# Side-chain changes in an antibody Fv modelled against an archaeal dehydratase

The target is a putative pterin-4-alpha-carbinolamine dehydratase from Archaea: MSDKEVLSEDEITEKLGELRIWGVESLDQDRLVCRVEFDNYRDAVFFASGVFSLAEKQFHHPEVKVEYGAVSIDLYTHDAEGLTEKDFELAEKIEELVGDTDWS

The starting antibody Fv is: VH: QVQLVQSGAEVKKPGSSVKVSCKASGYDIGHYRTSWVRQAPGQGLEWIGGIVPKYRIINYNAKFQGRVTITVDKSTTTAYMELSSLRSEDTAVYFCARGMGEKGAHYMAVWGQGTTVTVSS VL: DIQMTQSPSSLSASVGDRVTITCKASQSVIKALAWYQQKPGKAPKFLIYAASNRASGVPDRFSGSGSGTDFTLTISSLQPEDFATYFCQQVLDFPFTFGQGTKLEIK

Co-folded model of the target and the binder:
Amino acid sequence: MSDKEVLSEDEITEKLGELRIWGVESLDQDRLVCRVEFDNYRDAVFFASGVFSLAEKQFHHPEVKVEYGAVSIDLYTHDAEGLTEKDFELAEKIEELVGDTDWS
Amino acid sequence: QVQLVQSGAEVKKPGSSVKVSCKASGYDIGHYRTSWVRQAPGQGLEWIGGIVPKYRIINYNAKFQGRVTITVDKSTTTAYMELSSLRSEDTAVYFCARGMGEKGAHYMAVWGQGTTVTVSS
Amino acid sequence: DIQMTQSPSSLSASVGDRVTITCKASQSVIKALAWYQQKPGKAPKFLIYAASNRASGVPDRFSGSGSGTDFTLTISSLQPEDFATYFCQQVLDFPFTFGQGTKLEIK
């Protein structure tokens, strides 16, 4: 219901330092970004389905692009002036999803 | 303990490719970012790209996109960087480096000794 | 790409001096900033992370500060082994760009 406040610089620095797959891209606002590569489209789609499930459970919806061998994700909070706790909560869970999967 | 040992110096002709190896010991190479950085003679440091094998994440500097391939062989605990279509401007010392891990995955905490690549006709 | 600019490009100093090197980012990198020391013919050595945290084994005469776009590395009392080239690097977003370096020479 209420929006979470924009995180402080110290909070962002700490949270980002705990993540392995995410960077921050500045466009019209700061976004968490990542790109995960796969050997084939089936595995990319399977991963993307997991991301959609996580997003709906947390009611926080990233932009997701699915390519033959990759999935790109942009995470941000619309109309916020910066990155929020919701952005990092979902980013952490997406990283756990990738880390728990054996992608040979 | 934690150590990165790179392959030896290479002399290459323009238009060819080079593949530099970086053997990791003392840690699980799959769980850390391995980055590649180069330094032309008398110049600064240039980030080429990096890989986090467990997460299948590969990031390339767009300057090298299309010419560089970064890989890891988990069975030999060795990272590789291959640069193709070599030019004289690619003459440099090439370094591999491991991330800090927790609280600093993107920093370059442990460095290999460097591999000199010379591109000349 | 986020561009990192260091000042000065080089400086001369004496053992015991206090030295300040600055690094400016083309856009905010928050505190995602590292400092490295490099001696001729050697790989860089990790000094500072997250703008102000010393890496393991780094003497306390090295300190970092700053956030956003402006960062400073300070060496409080130069020792003979500190004469080297120093690089900053942002690690906020790919590509993880370096400053051009600051060469610290003995006067």

Numbering runs sequentially along each chain rather than following an antibody scheme. Every structure and binding outcome here comes from prediction, and none has been measured.

The site combines helices, strands and a loop carrying target Arg20 and Ile21. The heavy-chain complementarity-determining regions (CDRs) gather around this loop, and CDR-H2 extends to the helix bearing target Glu95, Val98 and Gly99. The light chain meets an acidic helical patch at target Glu9 and Asp10, along with the strand at target Val24. Each round makes one change to the working design, the best variant up to that point.

## Round 1: heavy-chain Tyr55→Arg

Predicted affinity decreases with heavy-chain Tyr55→Arg, so tyrosine stays. In CDR-H2, the tyrosine rests against target Arg20, Ile21, Glu95, Val98 and Gly99. Arginine forms a salt bridge with target Glu95 and hydrogen-bonds to its backbone, but gives up the packing against Arg20, Ile21 and Val98 and brings a positive charge near Arg20. These costs probably outweigh the new polar contacts.

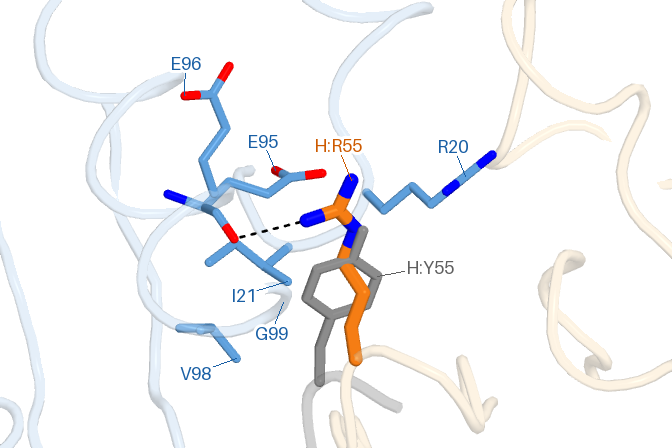
Heavy-chain Tyr55→Arg, with the old side chain in gray, the new one in orange and target residues, including Arg20, Ile21 and Glu95, in blue. The close-ups each come from a single predicted structure, whose polar contacts are dashed; only those that persist from model to model count as bonds in the text.

## Round 2: heavy-chain Tyr55→His

Heavy-chain Tyr55→His leaves computed binding about level and is not adopted. Histidine loses target Val98 but preserves the rest of the tyrosine's packing and adds a hydrogen bond to the backbone of target Glu95. Set beside arginine, this suggests that the surface suits a flat, largely uncharged ring.

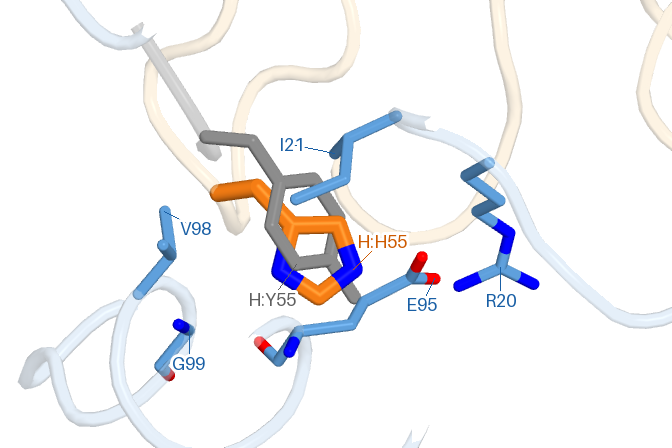
Heavy-chain Tyr55→His among target Arg20, Ile21, Glu95, Val98 and Gly99.

## Round 3: heavy-chain Gly104→Ser

In CDR-H3, heavy-chain Gly104→Ser comes out behind in the prediction, and glycine is retained. The main-chain hydrogen bond with target Gly17 survives. Elsewhere, heavy-chain His31 loses its bond to target Arg20, and heavy-chain Tyr55 its packing against target Ile21 and Glu95, while contacts appear at target Glu18 and Trp103. Glycine allows backbone shapes that other residues resist, so serine may shift how the heavy chain sits.

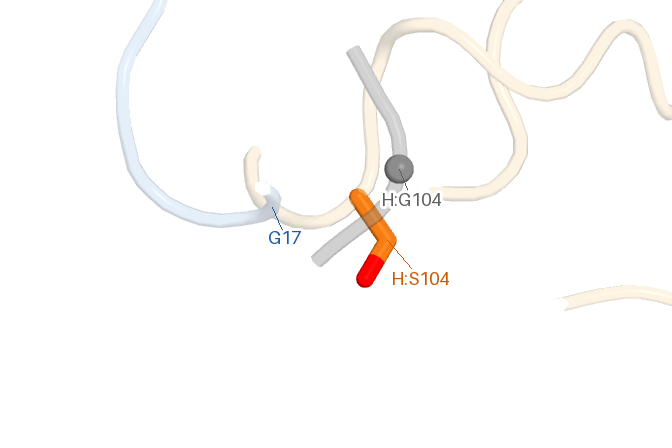
Heavy-chain Gly104→Ser beside target Gly17.

## Round 4: heavy-chain Lys103→Gln

The prediction is essentially unmoved by heavy-chain Lys103→Gln, and the working design keeps lysine. Either residue only grazes target Gly17, which may be why removing this CDR-H3 charge matters so little.

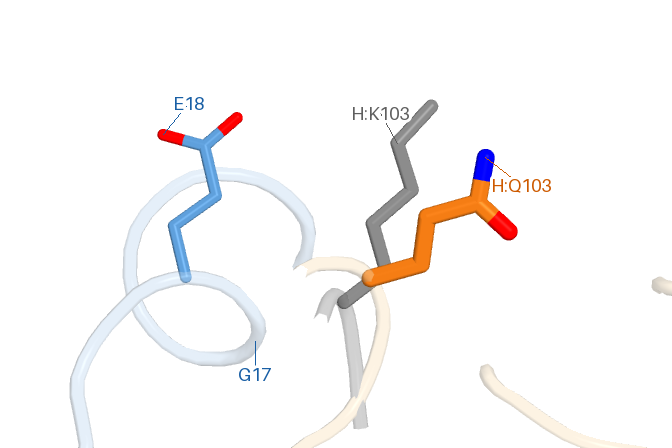
Heavy-chain Lys103→Gln near target Gly17 and Glu18.

## Round 5: light-chain Ile30→Tyr

With light-chain Ile30→Tyr, computed binding goes up, and the change enters the working design. The CDR-L1 isoleucine lies against target Glu9. Tyrosine keeps that contact, reaches target Ile12 and hydrogen-bonds to target Asp30. Next door, light-chain Lys31 gains packing against target Asp10 and a backbone hydrogen bond to target Thr13. The benefit plausibly comes from anchoring the loop more fully to this largely polar patch.

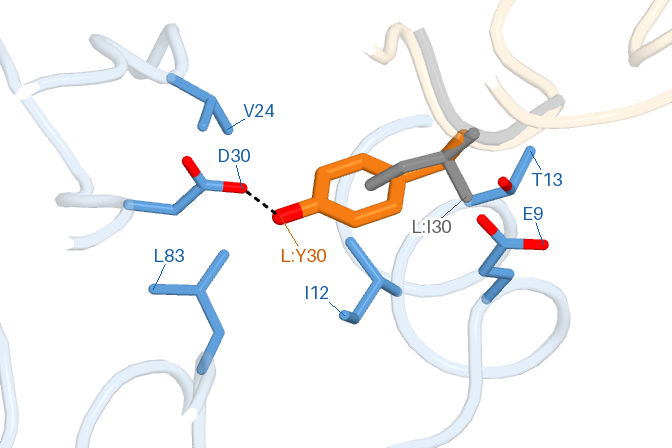
Light-chain Ile30→Tyr with target Glu9, Ile12, Thr13 and Asp30.

## Round 6: heavy-chain Val52→Lys

Predicted affinity decreases sharply for heavy-chain Val52→Lys, which is discarded. The CDR-H2 valine sits against target Arg20. The lysine variant yields no reliable model of the complex, so its contacts cannot be read. A long, positive side chain beside that arginine could cause both crowding and repulsion, although this is conjecture.

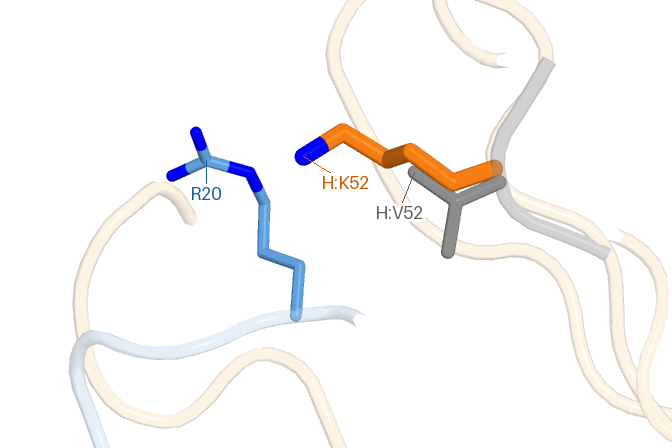
Heavy-chain Val52→Lys and target Arg20.

## Round 7: light-chain Tyr30→Arg

Light-chain Tyr30→Arg is computed to be strongly unfavorable, and tyrosine remains. Where tyrosine engages target Glu9, Ile12 and Asp30, the arginine variant cannot be placed on the target with confidence. No contacts are available to explain the loss, but an acidic neighborhood evidently does not guarantee that a positive residue will fit.

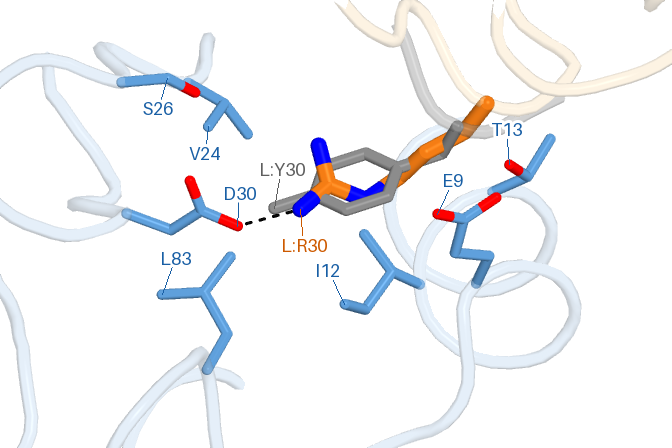
Light-chain Tyr30→Arg with target Glu9, Ile12, Ser26 and Asp30.

## Round 8: heavy-chain Pro53→Arg

Heavy-chain Pro53→Arg makes little difference to predicted affinity and is not carried forward. The CDR-H2 proline touches target Trp103, whereas arginine finds no lasting partner. The proline's contact therefore appears dispensable.

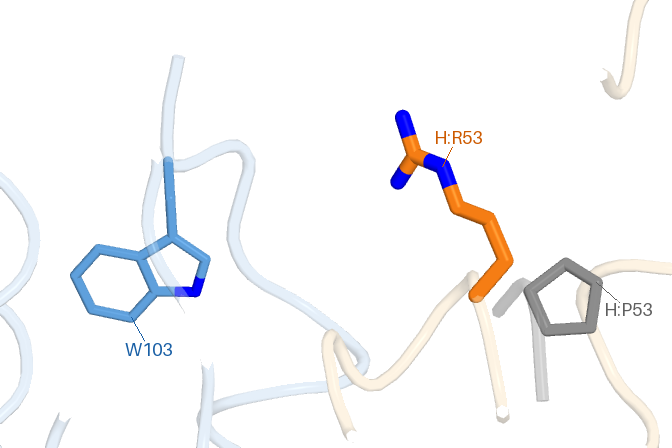
Heavy-chain Pro53→Arg near target Trp103.

## Round 9: light-chain Lys31→His

Computed binding goes down with light-chain Lys31→His, so lysine is kept. Histidine preserves the packing against target Asp10 and Thr13 and also touches Glu9, but replaces the salt bridge to Asp10 with a hydrogen bond. Because histidine is mostly neutral, the missing charge pair is the likely cause. New heavy-chain contacts with target Glu18 and Trp103 do not make up the difference.

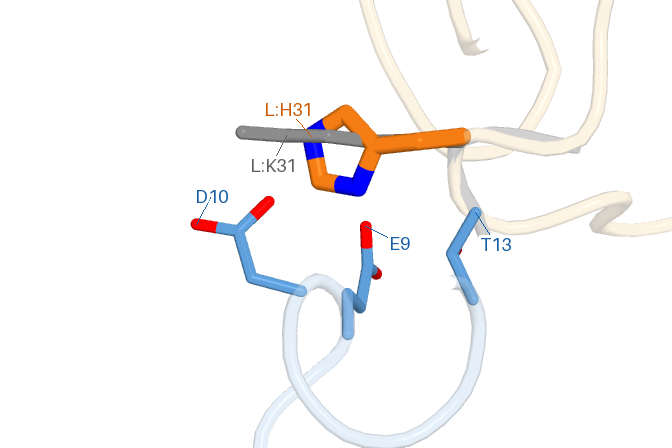
Light-chain Lys31→His beside target Glu9, Asp10 and Thr13.

## Round 10: heavy-chain Val52→Tyr

The heavy-chain Val52→Tyr variant comes out behind in the prediction and is set aside. Tyrosine still lies against target Arg20, which gains a hydrogen bond from heavy-chain Tyr55 and a salt bridge from heavy-chain Glu102. However, heavy-chain His106 loses its contact with that arginine, and heavy-chain Ala105 its main-chain bond with target Gly17. Together with the lysine result, this suggests that larger side chains here disturb the fit around target Arg20.

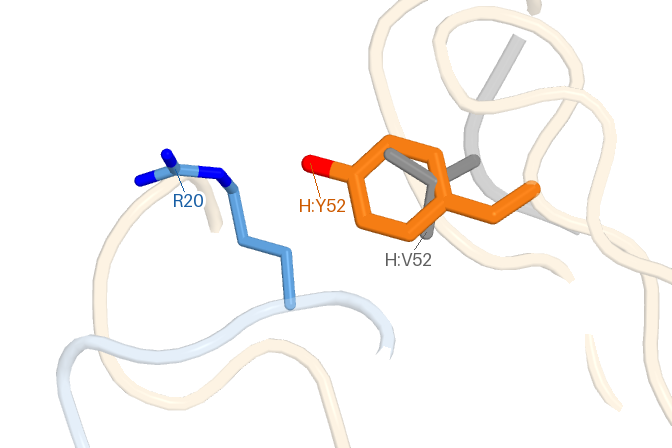
Heavy-chain Val52→Tyr beside target Arg20.

## Round 11: light-chain Asp93→Ser

Light-chain Asp93→Ser is computed to be favorable and joins the working design. In CDR-L3, aspartate rests against target Gly23 and Val24, whereas serine hydrogen-bonds to the Val24 backbone. Across the interface, heavy-chain Arg56 gains hydrogen bonds to the backbone of target Glu37, and heavy-chain Lys54 touches target Gly99.

A small hydroxyl probably suits this strand better than a carboxylate, which is costly to withdraw from water. Relief of repulsion is a less certain explanation, since the aspartate's close approach to target Glu25 in the starting design is already absent after round 5.

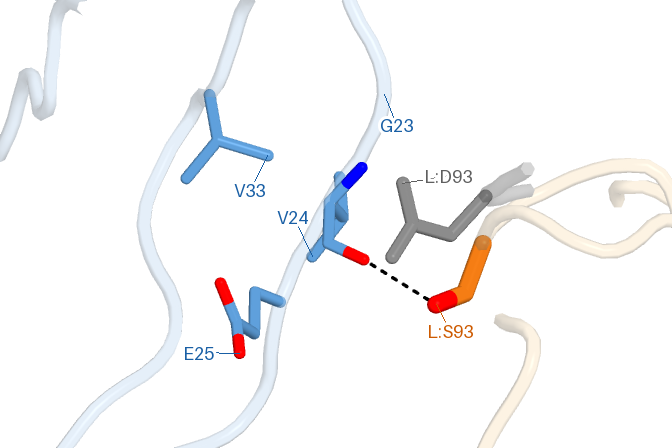
Light-chain Asp93→Ser with target Gly23, Val24 and Glu25.

## Round 12: heavy-chain Ile57→Asn

Heavy-chain Ile57→Asn increases predicted affinity and is carried forward. Both residues contact target Ile21, but asparagine also hydrogen-bonds to the backbone of target Arg35. Nearby, heavy-chain Ile58 now meets target Glu37, and heavy-chain Tyr55 bonds to target Arg20 and touches target Val98, although heavy-chain Ala105 loses its bond with target Gly17. The amide seems to secure CDR-H2 along the target strand in a way that a hydrocarbon side chain cannot.

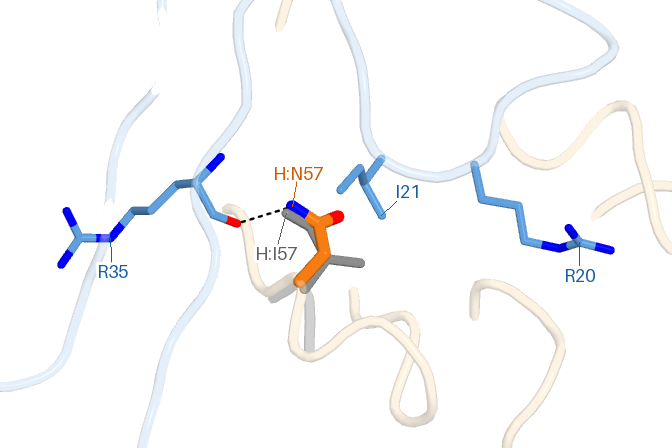
Heavy-chain Ile57→Asn with target Arg20, Ile21 and Arg35.

## Round 13: light-chain Tyr30→Ser

Computed binding holds roughly steady with light-chain Tyr30→Ser, and the working design keeps tyrosine. Serine touches target Glu9 but loses Ile12 and Asp30. Meanwhile, light-chain Gln27 and Ser28 form hydrogen bonds to target Ser26 and Glu9, respectively, and heavy-chain His106 meets target Leu16. These contacts may compensate, implying that CDR-L1 can be anchored without a ring at this position.

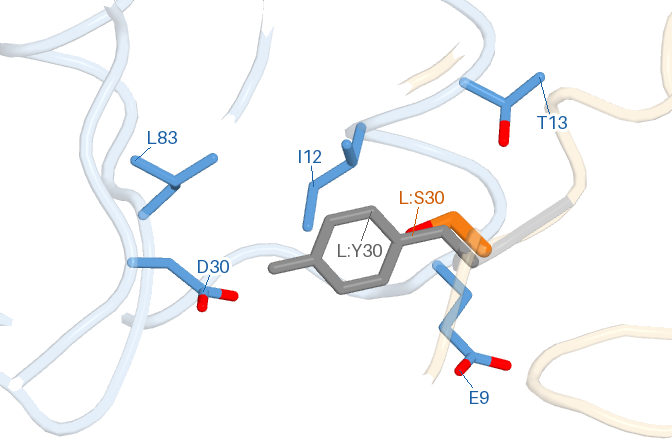
Light-chain Tyr30→Ser with target Glu9, Ile12 and Asp30.

## Round 14: light-chain Leu92→Val

Light-chain Leu92→Val comes out about even in the prediction, so leucine stays. Both CDR-L3 residues lie against target Val24 and share a main-chain hydrogen bond with it. That bond needs no particular side chain, which may explain the tolerance. An added contact between light-chain Tyr30 and target Leu16 brings no evident advantage.

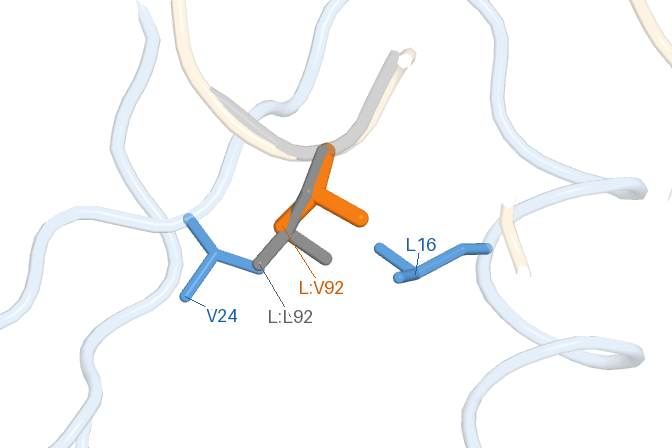
Light-chain Leu92→Val near target Leu16 and Val24.

## Round 15: heavy-chain Asn57→Phe

Heavy-chain Asn57→Phe is computed to be unfavorable, and asparagine is retained. Phenylalanine still contacts target Ile21, but its ring cannot supply the hydrogen bond to the backbone of target Arg35. Heavy-chain Arg56 and Ile58 also lose their packing against target Val98 and Glu37, respectively, although contacts return at target Gly17 and Arg20. Both nonpolar residues tried here trail asparagine, supporting the inference that its hydrogen bond matters.

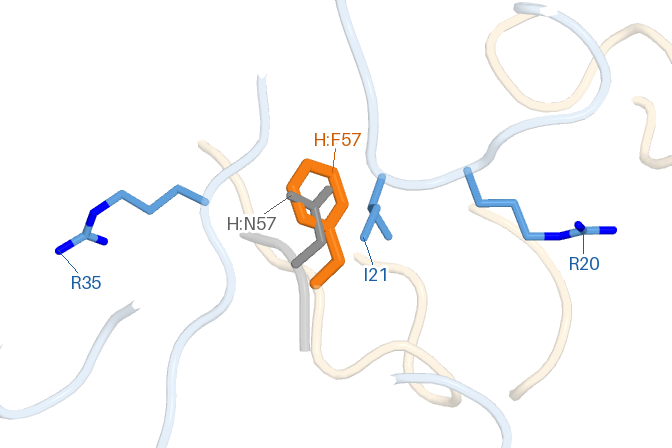
Heavy-chain Asn57→Phe with target Arg20, Ile21 and Arg35.

## The resulting design and what the predictions favor

The best design overall combines light-chain Ile30→Tyr, light-chain Asp93→Ser and heavy-chain Ile57→Asn. It comes out far ahead of the start in the prediction, with a confidently modelled interface.

Its sequence is: VH: QVQLVQSGAEVKKPGSSVKVSCKASGYDIGHYRTSWVRQAPGQGLEWIGGIVPKYRNINYNAKFQGRVTITVDKSTTTAYMELSSLRSEDTAVYFCARGMGEKGAHYMAVWGQGTTVTVSS VL: DIQMTQSPSSLSASVGDRVTITCKASQSVYKALAWYQQKPGKAPKFLIYAASNRASGVPDRFSGSGSGTDFTLTISSLQPEDFATYFCQQVLSFPFTFGQGTKLEIK

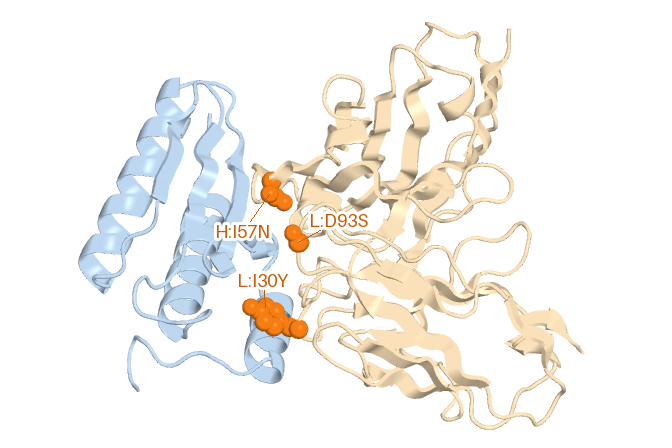
The whole final complex, with the target in pale blue, the binder in pale orange and the side chains that differ from the start as orange spheres.

Around target Arg20 and Ile21, the predictions favor a tyrosine or histidine ring at heavy-chain position 55, a compact valine at 52 and glycine at 104. Along the target's strands, they favor small, neutral polar side chains that bond to the backbone: heavy-chain Asn57 at target Arg35, and light-chain Ser93 at target Val24. Main-chain bonds from heavy-chain Arg56 and from leucine or valine at light-chain position 92 accompany them. At the acidic helix, the preference is for light-chain Lys31 paired with target Asp10, and for tyrosine or serine at light-chain position 30.

The predictions argue against positive charge at heavy-chain positions 52 and 55, bulk at 52 and nonpolar residues at 57. On the light chain, they disfavor arginine at 30 and loss of the salt bridge at 31. Heavy-chain positions 53 and 103 tolerate the changes tried. Several variants gain contacts yet fall in predicted affinity, so each new contact has to be weighed against those it displaces.